Biochemist: The target is the Centromere protein J C-terminal domain-containing protein from Pseudomonas, possibly just one domain of it. Its sequence is: MGVAKNPDGSISLSDGSLVNPGQTAVTRPDGIIQHVDGRVEHPDGRIVWPDDTVEYPDGRIVWADGTEQLADGSIKYPDGLAYDAQGNLQEL

The starting binder is a nanobody with this sequence: QVQLQESGGGLVQAGGSLRLSCAASGSISSIDAVGWYRQAPGKQREFVAISPGGRANYAGSVKGRFTISRDNAKNTVYLQMNSLEPEDTAVYYCNVIIGREHYWGQGTQVTVSA

Co-folded model of the target and the binder:
Amino acid sequence: MGVAKNPDGSISLSDGSLVNPGQTAVTRPDGIIQHVDGRVEHPDGRIVWPDDTVEYPDGRIVWADGTEQLADGSIKYPDGLAYDAQGNLQEL
Amino acid sequence: QVQLQESGGGLVQAGGSLRLSCAASGSISSIDAVGWYRQAPGKQREFVAISPGGRANYAGSVKGRFTISRDNAKNTVYLQMNSLEPEDTAVYYCNVIIGREHYWGQGTQVTVSA
């Protein structure tokens, strides 16, 4: 059994994973971080939520259906329909 | 036809909290997303929050302070606003998306005094 508690309260697992001191997340050797709330952080900075929503480091959020929302709140649906940062429909 | 009516606005001191409500009525099918926008005097309407499901995206200026939610049984959308700042002073508009159509309320005034 390769479980070891570290001085800062984190826990090292035998597969090389690290449980944080609050035991709310596990960092895998490949850099993936699994949280107790179900979100998964990837080494490229993406956060994947249990509802399949994806957050990107630039503030872009992609909804489960592929709809893109930029950090300014503008929305682009998969079929090309779009609303600007003020919530107004955009012409294609 | 969908009608939205906001409530819960008012005058509050900086650091205070308000909870906005938005009641949806009319011919309501499945709601795709709920949101809030705001317009301060002399500025364009800006995005505050939107939630296509159980998760939400927030404008950077309100992250950590505002929480959007909804109660589908009551067709009601909420915005919990904490740690309010004078810069949050604006008319707040409820936004509901049904079938890719955006529906808007008439707005509720929030005024945050120093």

Where do they meet?

Structural biologist: On target strands that expose Trp49, Trp63, Tyr77 and Tyr83, with acidic Asp51, Asp65 and Asp79 in adjoining loops. The binder's CDR2 loop faces the tryptophans, CDR3 faces the tyrosines, and its framework meets the target loop around Gln86. Numbering runs sequentially along each chain, without an antibody scheme. Every structure and effect here comes from computational prediction rather than measurement.

Biochemist: Call the best design so far the parent sequence. The first variant changes binder Arg55 to Gln and Arg100 to Leu. Arg55 touches target Trp49 and pairs with Glu55; Arg100 contacts target Tyr77, Leu81 and Tyr83 and pairs with Asp79. Is affinity enhanced?

Structural biologist: No, predicted affinity is greatly diminished, and no reliable binding arrangement emerges. Losing the salt bridges may be responsible, but neither replacement can be blamed individually.

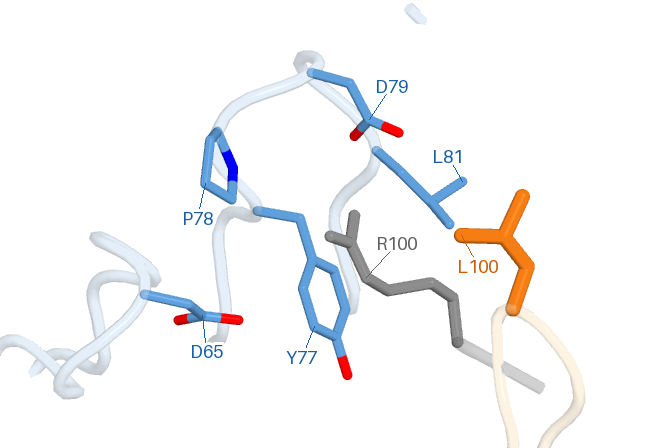
Binder Arg100 to Leu, overlaid on the parent's pose, with the old side chain gray, the new one orange, and target residues including Tyr77, Asp79 and Leu81 blue. Throughout, dashed lines are the polar contacts of just the one model drawn; only those that persist from model to model count as bonds in the text.

Biochemist: Binder Pro52, in CDR2, rests against target Trp63. Is binding lost with Pro52 to Phe?

Structural biologist: No, it's predicted to be preserved, and the parent sequence stays. Phe reaches target Trp63 and Asp65, while binder Asn57 gains contact with Trp63 and binder Ile50 loses it. The ring seems to redistribute packing without improving it.

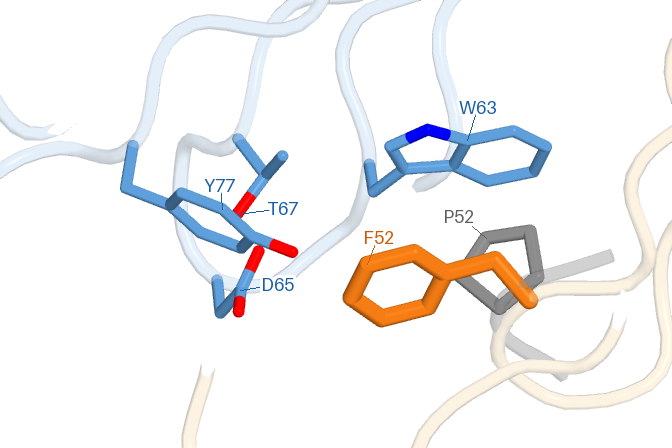
Binder Pro52 to Phe beside target Trp63, Asp65 and Thr67.

Biochemist: Binder Ala33, in CDR1, only grazes target Trp63. How does Ala33 to Ile fare?

Structural biologist: It fares worse in the prediction, with no dependable placement on the target. There may be too little room for a branched side chain.

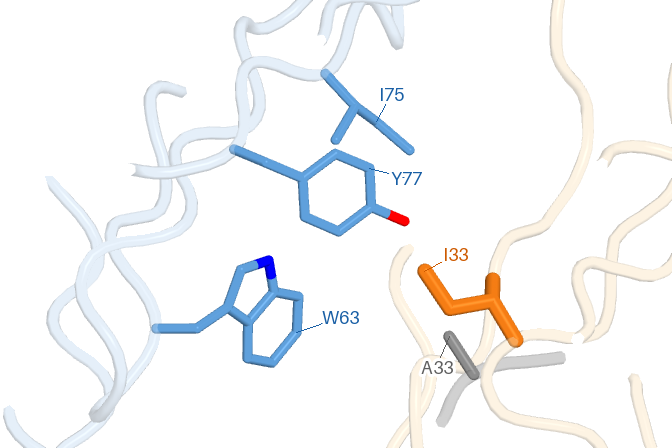
Binder Ala33 to Ile near target Trp63, Ile75 and Tyr77.

Biochemist: Binder Asn57 touches target Ile61 and hydrogen-bonds to Gln69, while binder Glu101 brushes target Tyr83. Would Asn57 to Asp with Glu101 to Leu make a stronger or weaker binder?

Structural biologist: Weaker, as modelled, and the pose is uncertain. Asp lacks the amide's hydrogen-bond donor and brings negative charge toward an acidic surface. That could matter, though the replacements aren't separated.

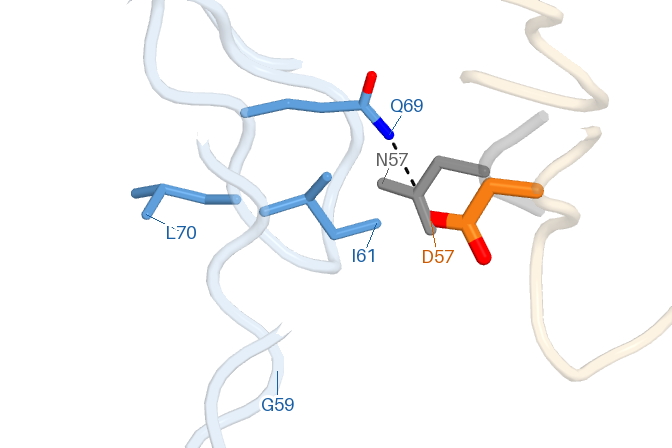
Binder Asn57 to Asp near target Ile61 and Gln69.

Biochemist: Binder Ile50, in CDR2, lies against target Trp63. Might Ile50 to Pro bind more poorly?

Structural biologist: Yes, poorer binding is expected, with no convincing complex. Proline probably sacrifices hydrophobic reach toward the indole ring, and it may distort the backbone.

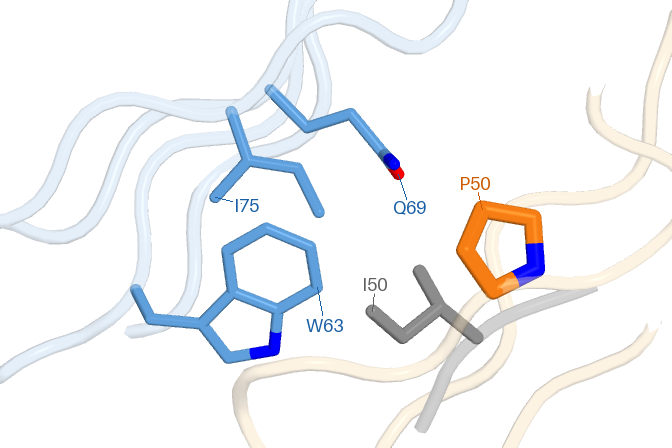
Binder Ile50 to Pro near target Trp63, Gln69 and Ile75.

Biochemist: Binder Arg55 still meets target Trp49 and Glu55. Does Arg55 to Trp do anything to binding at all?

Structural biologist: Yes, it weakens predicted binding. Yet Trp contacts target Trp49, Thr53, Ile61 and Trp63, and hydrogen-bonds to Asp51 and Thr53. Perhaps those gains can't offset exchanging a flexible, charged side chain for a bulky ring.

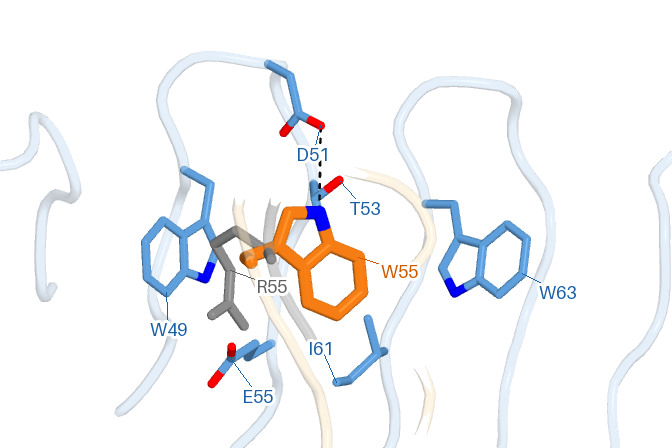
Binder Arg55 to Trp among target Trp49, Asp51, Thr53 and Glu55.

Biochemist: Binder Ala56, also in CDR2, has no consistent contact with the target. Does Ala56 to Ile enhance affinity?

Structural biologist: No, computed affinity is diminished, and the binder's placement becomes unreliable. The contacts don't explain why; an effect on loop shape is possible.

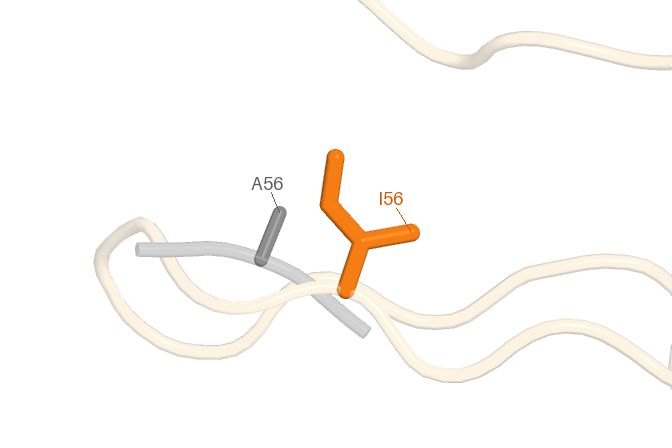
Binder Ala56 to Ile, with no target residue close enough to draw.

Biochemist: Back at binder Ala33, at the edge of target Trp63, is binding lost with Ala33 to Val?

Structural biologist: Yes, predicted binding declines, again without a trustworthy pose. Val and Ile both branch next to the backbone, which this position may tolerate poorly. The starting design remains the parent sequence.

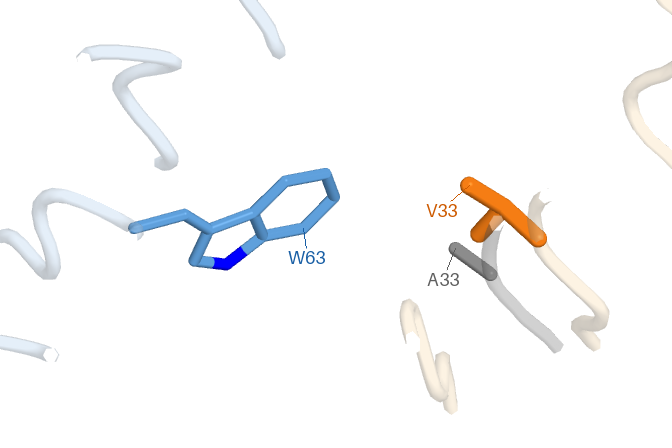
Binder Ala33 to Val beside target Trp63.

Biochemist: Binder Pro52 still sits against target Trp63. How does Pro52 to His fare?

Structural biologist: It fares better in the prediction and becomes the parent sequence. His contacts target Trp63, Asp65 and Thr67, hydrogen-bonding to Asp65 and, through its own backbone, to Trp63. Binder Arg55 also switches its salt bridge from target Glu55 to Asp51. Since Phe brings no gain, the likely advantage is a ring that can also donate a hydrogen bond.

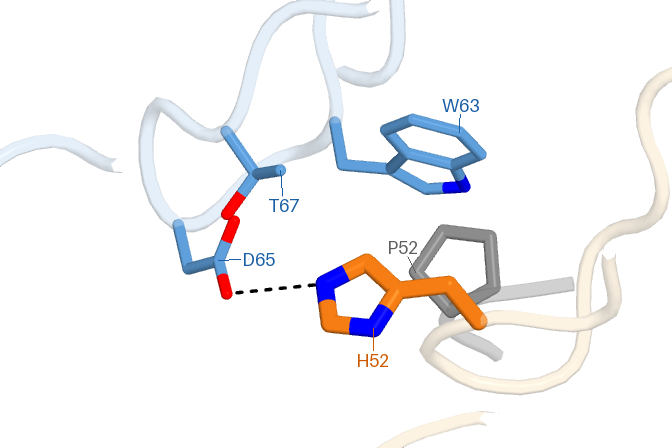
Binder Pro52 to His beside target Trp63, Asp65 and Thr67.

Biochemist: Binder Ile50 touches target Trp63 in this parent too. Would Ile50 to Val be stronger or weaker?

Structural biologist: Weaker, by prediction. Val still touches that tryptophan, so no lost partner explains it, but the shorter side chain may fit less snugly.

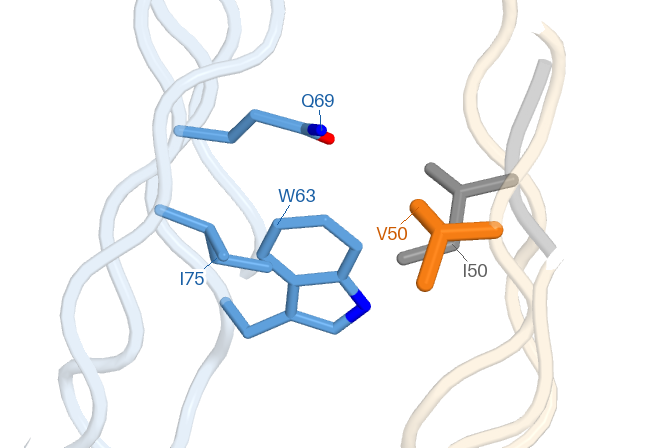
Binder Ile50 to Val near target Trp63, Gln69 and Ile75.

Biochemist: Binder Arg55 now contacts target Trp49 and Thr53 and pairs with Asp51. Might Arg55 to Tyr bind more poorly?

Structural biologist: Yes, poorer binding is expected. Tyr meets target Trp49 and Ile61 and hydrogen-bonds to Glu55, but the salt bridge goes, and binder His52 loses its hydrogen bonds to target Trp63 and Asp65. A large ring here may unsettle its CDR2 neighbours.

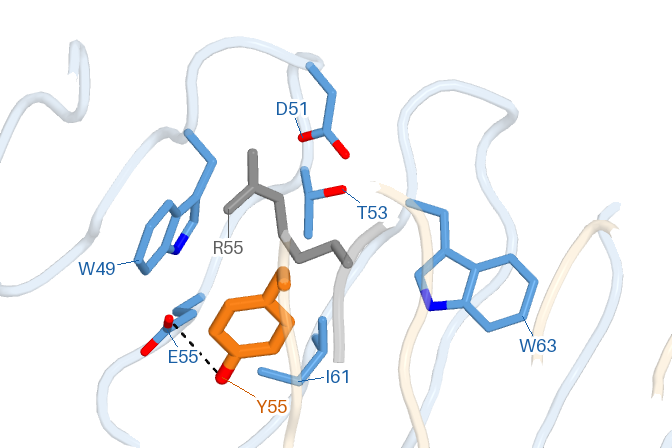
Binder Arg55 to Tyr among target Trp49, Asp51, Glu55 and Ile61.

Biochemist: Binder Asn57 lies against target Ile61 and Trp63 and hydrogen-bonds to Gln69. Does Asn57 to Gly affect binding at all?

Structural biologist: Yes, it greatly weakens modelled binding. Gly keeps no stable contact, binder Phe47 leaves target Gln69, and binder His52 loses its backbone bond to target Trp63. Asn probably both anchors and shapes the loop.

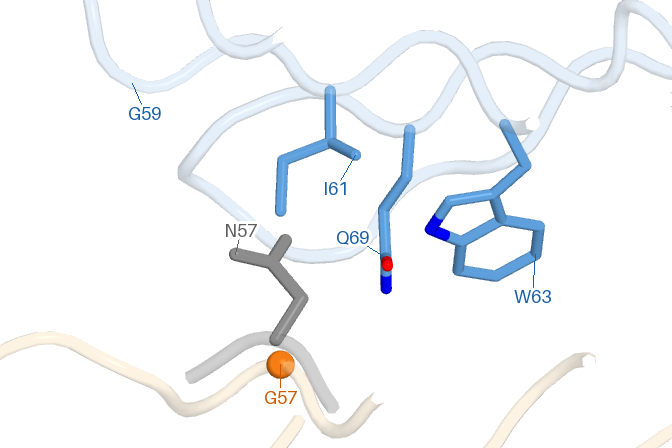
Binder Asn57 to Gly near target Ile61, Trp63 and Gln69.

Biochemist: Binder Ile97, in CDR3, scarcely reaches target Tyr77. Does Ile97 to Arg enhance affinity over the parent sequence?

Structural biologist: Yes, predicted affinity is enhanced, and Arg97 is carried forward with His52. It lies against target Tyr77 and forms a salt bridge with Asp79, while binder Arg100 gives up its contact with target Tyr77 and its bond to Tyr83. Binder Ala33 now touches target Tyr77 too. Arginine's long stem and charged tip seem to suit an aromatic ring beside an acid.

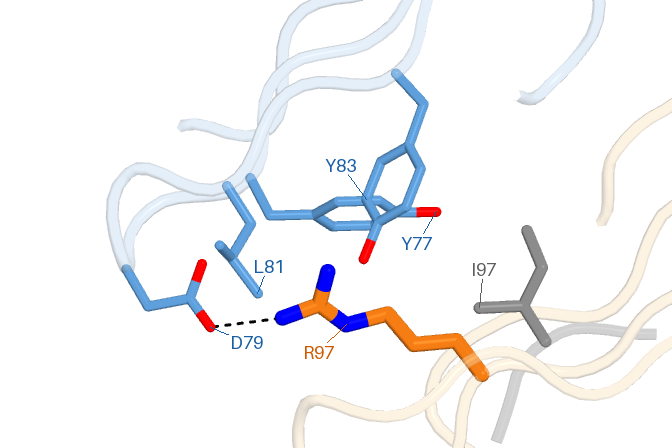
Binder Ile97 to Arg near target Tyr77, Asp79, Leu81 and Tyr83.

Biochemist: Binder His52 now hydrogen-bonds to target Thr67 as well as Asp65 and Trp63. Is binding lost with His52 to Asp?

Structural biologist: Yes, computed binding declines sharply, leaving no credible pose. Repulsion from target Asp65 is a likely cause, along with losing the ring and its hydrogen-bond donor.

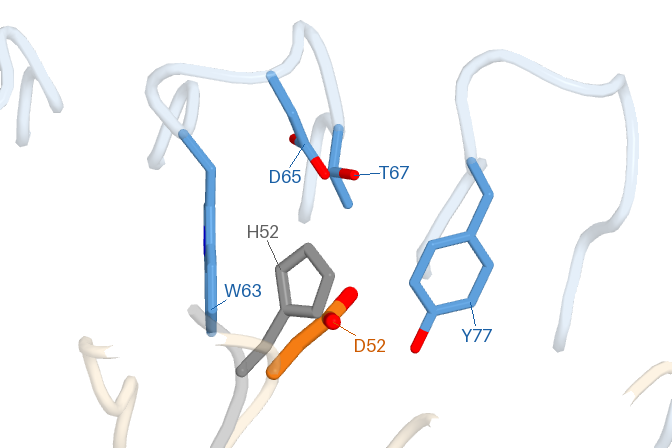
Binder His52 to Asp beside target Trp63, Asp65 and Thr67.

Biochemist: Binder Ala33 touches target Tyr77, and binder Arg100 contacts target Leu81 and pairs with Asp79. How does Ala33 to Leu with Arg100 to Pro fare?

Structural biologist: It fares far worse in the prediction. Leu keeps the contact with target Tyr77, but Pro only skims Leu81 and cannot form the salt bridge. Lost charge pairing or a constrained CDR3 could explain it, though Leu may contribute.

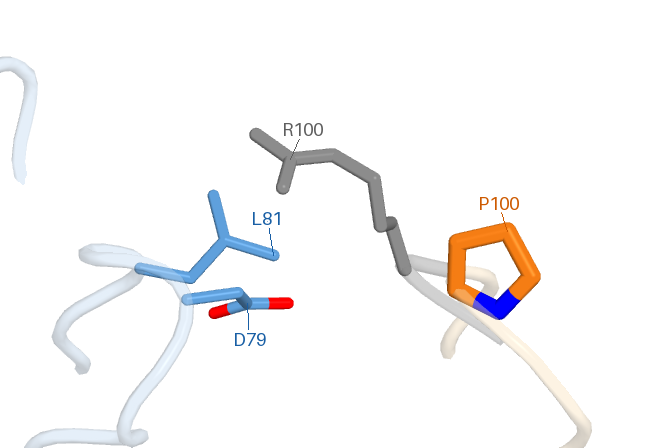
Binder Arg100 to Pro near target Asp79 and Leu81.

Biochemist: Binder His52 still engages target Trp63, Asp65 and Thr67. Would His52 to Arg give a stronger or weaker binder?

Structural biologist: Weaker, according to the model. Arg forms a salt bridge with target Asp65, hydrogen-bonds to Thr67 and touches Trp63 and Tyr77. However, the backbone bonds from binder positions 52 and 55 to target Trp63 disappear. Complementary charge apparently can't replace histidine's compact fit.

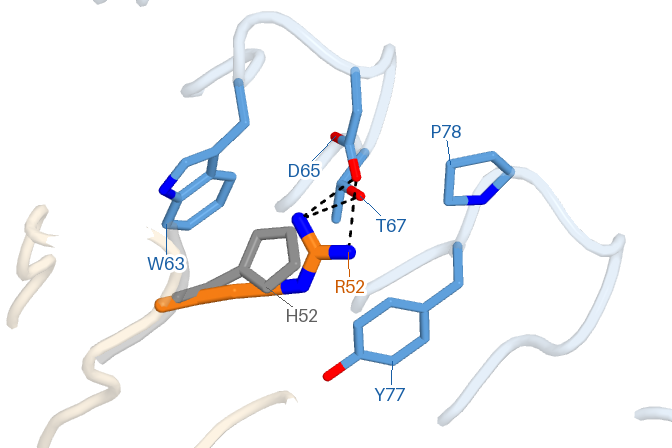
Binder His52 to Arg among target Trp63, Asp65, Thr67 and Tyr77.

Biochemist: Binder Ala33 rests on target Tyr77. Binder Arg55 touches target Trp49, pairs with Asp51, and hydrogen-bonds to Thr53 and, through its backbone, Trp63. Might Ala33 to Pro with Arg55 to His bind more poorly?

Structural biologist: No, it is predicted to bind better, and both replacements are kept. Pro stays against target Tyr77. His contacts target Trp49 and Thr53, hydrogen-bonds to Asp51 and retains the backbone bond to Trp63. Binder His102 gains a hydrogen bond to target Tyr77, and binder Asp32 no longer sits close to the like-charged target Asp65. Pro may reshape CDR1, and His may fit where larger rings don't, but neither can take the credit alone.

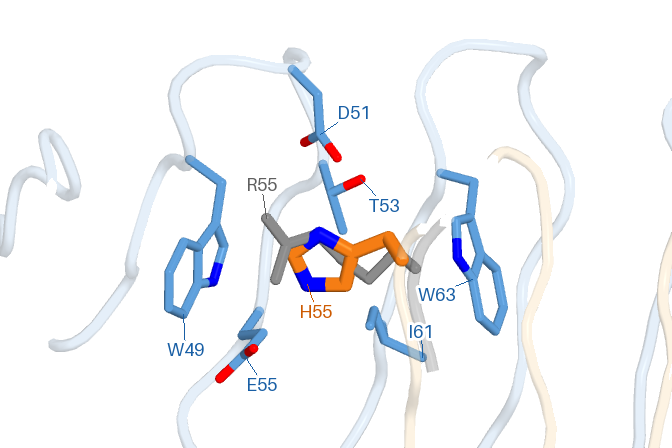
Binder Arg55 to His among target Trp49, Asp51, Thr53 and Trp63.

Biochemist: Which design comes out best overall?

Structural biologist: The one carrying Ala33 to Pro, Pro52 to His, Arg55 to His and Ile97 to Arg. Its predicted binding is far better than the starting design's, and its interface is modelled with confidence. Its sequence is: QVQLQESGGGLVQAGGSLRLSCAASGSISSIDPVGWYRQAPGKQREFVAISHGGHANYAGSVKGRFTISRDNAKNTVYLQMNSLEPEDTAVYYCNVRIGREHYWGQGTQVTVSA

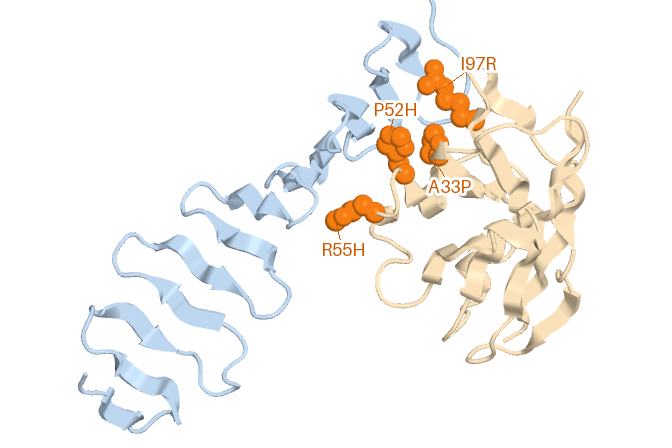
The whole final complex, with the target pale blue, the binder pale orange, and side chains that differ from the start as orange spheres.

Biochemist: So what does this target want from a binder?

Structural biologist: The predictions favor close packing on its aromatic residues, with hydrogen-bond donors or positive charges facing the nearby acids. In the binder's CDR2, that means Ile50 against target Trp63, His52 reaching target Asp65 and Thr67, and Asn57 bonding to target Gln69. Binder position 55 favors a partner for target Asp51: Arg, or His when accompanied by binder Pro33.

In CDR3, they favor Arg97 and Arg100 around target Asp79, with binder His102 against target Tyr77 and Tyr83. The binder's framework residues Tyr37, Gln44, Arg45 and Trp104 hold the target loop from Gln86 to Asn88, although no variant tests them.

On the binder, the predictions argue against Val or Ile at 33, shortening Ile50, Asp or Arg at 52, large aromatic rings at 55, Ile at 56 and removing the side chain at 57. Extra contacts alone aren't enough: the favored side chains fit while preserving CDR2's hydrogen bonds around target Trp63.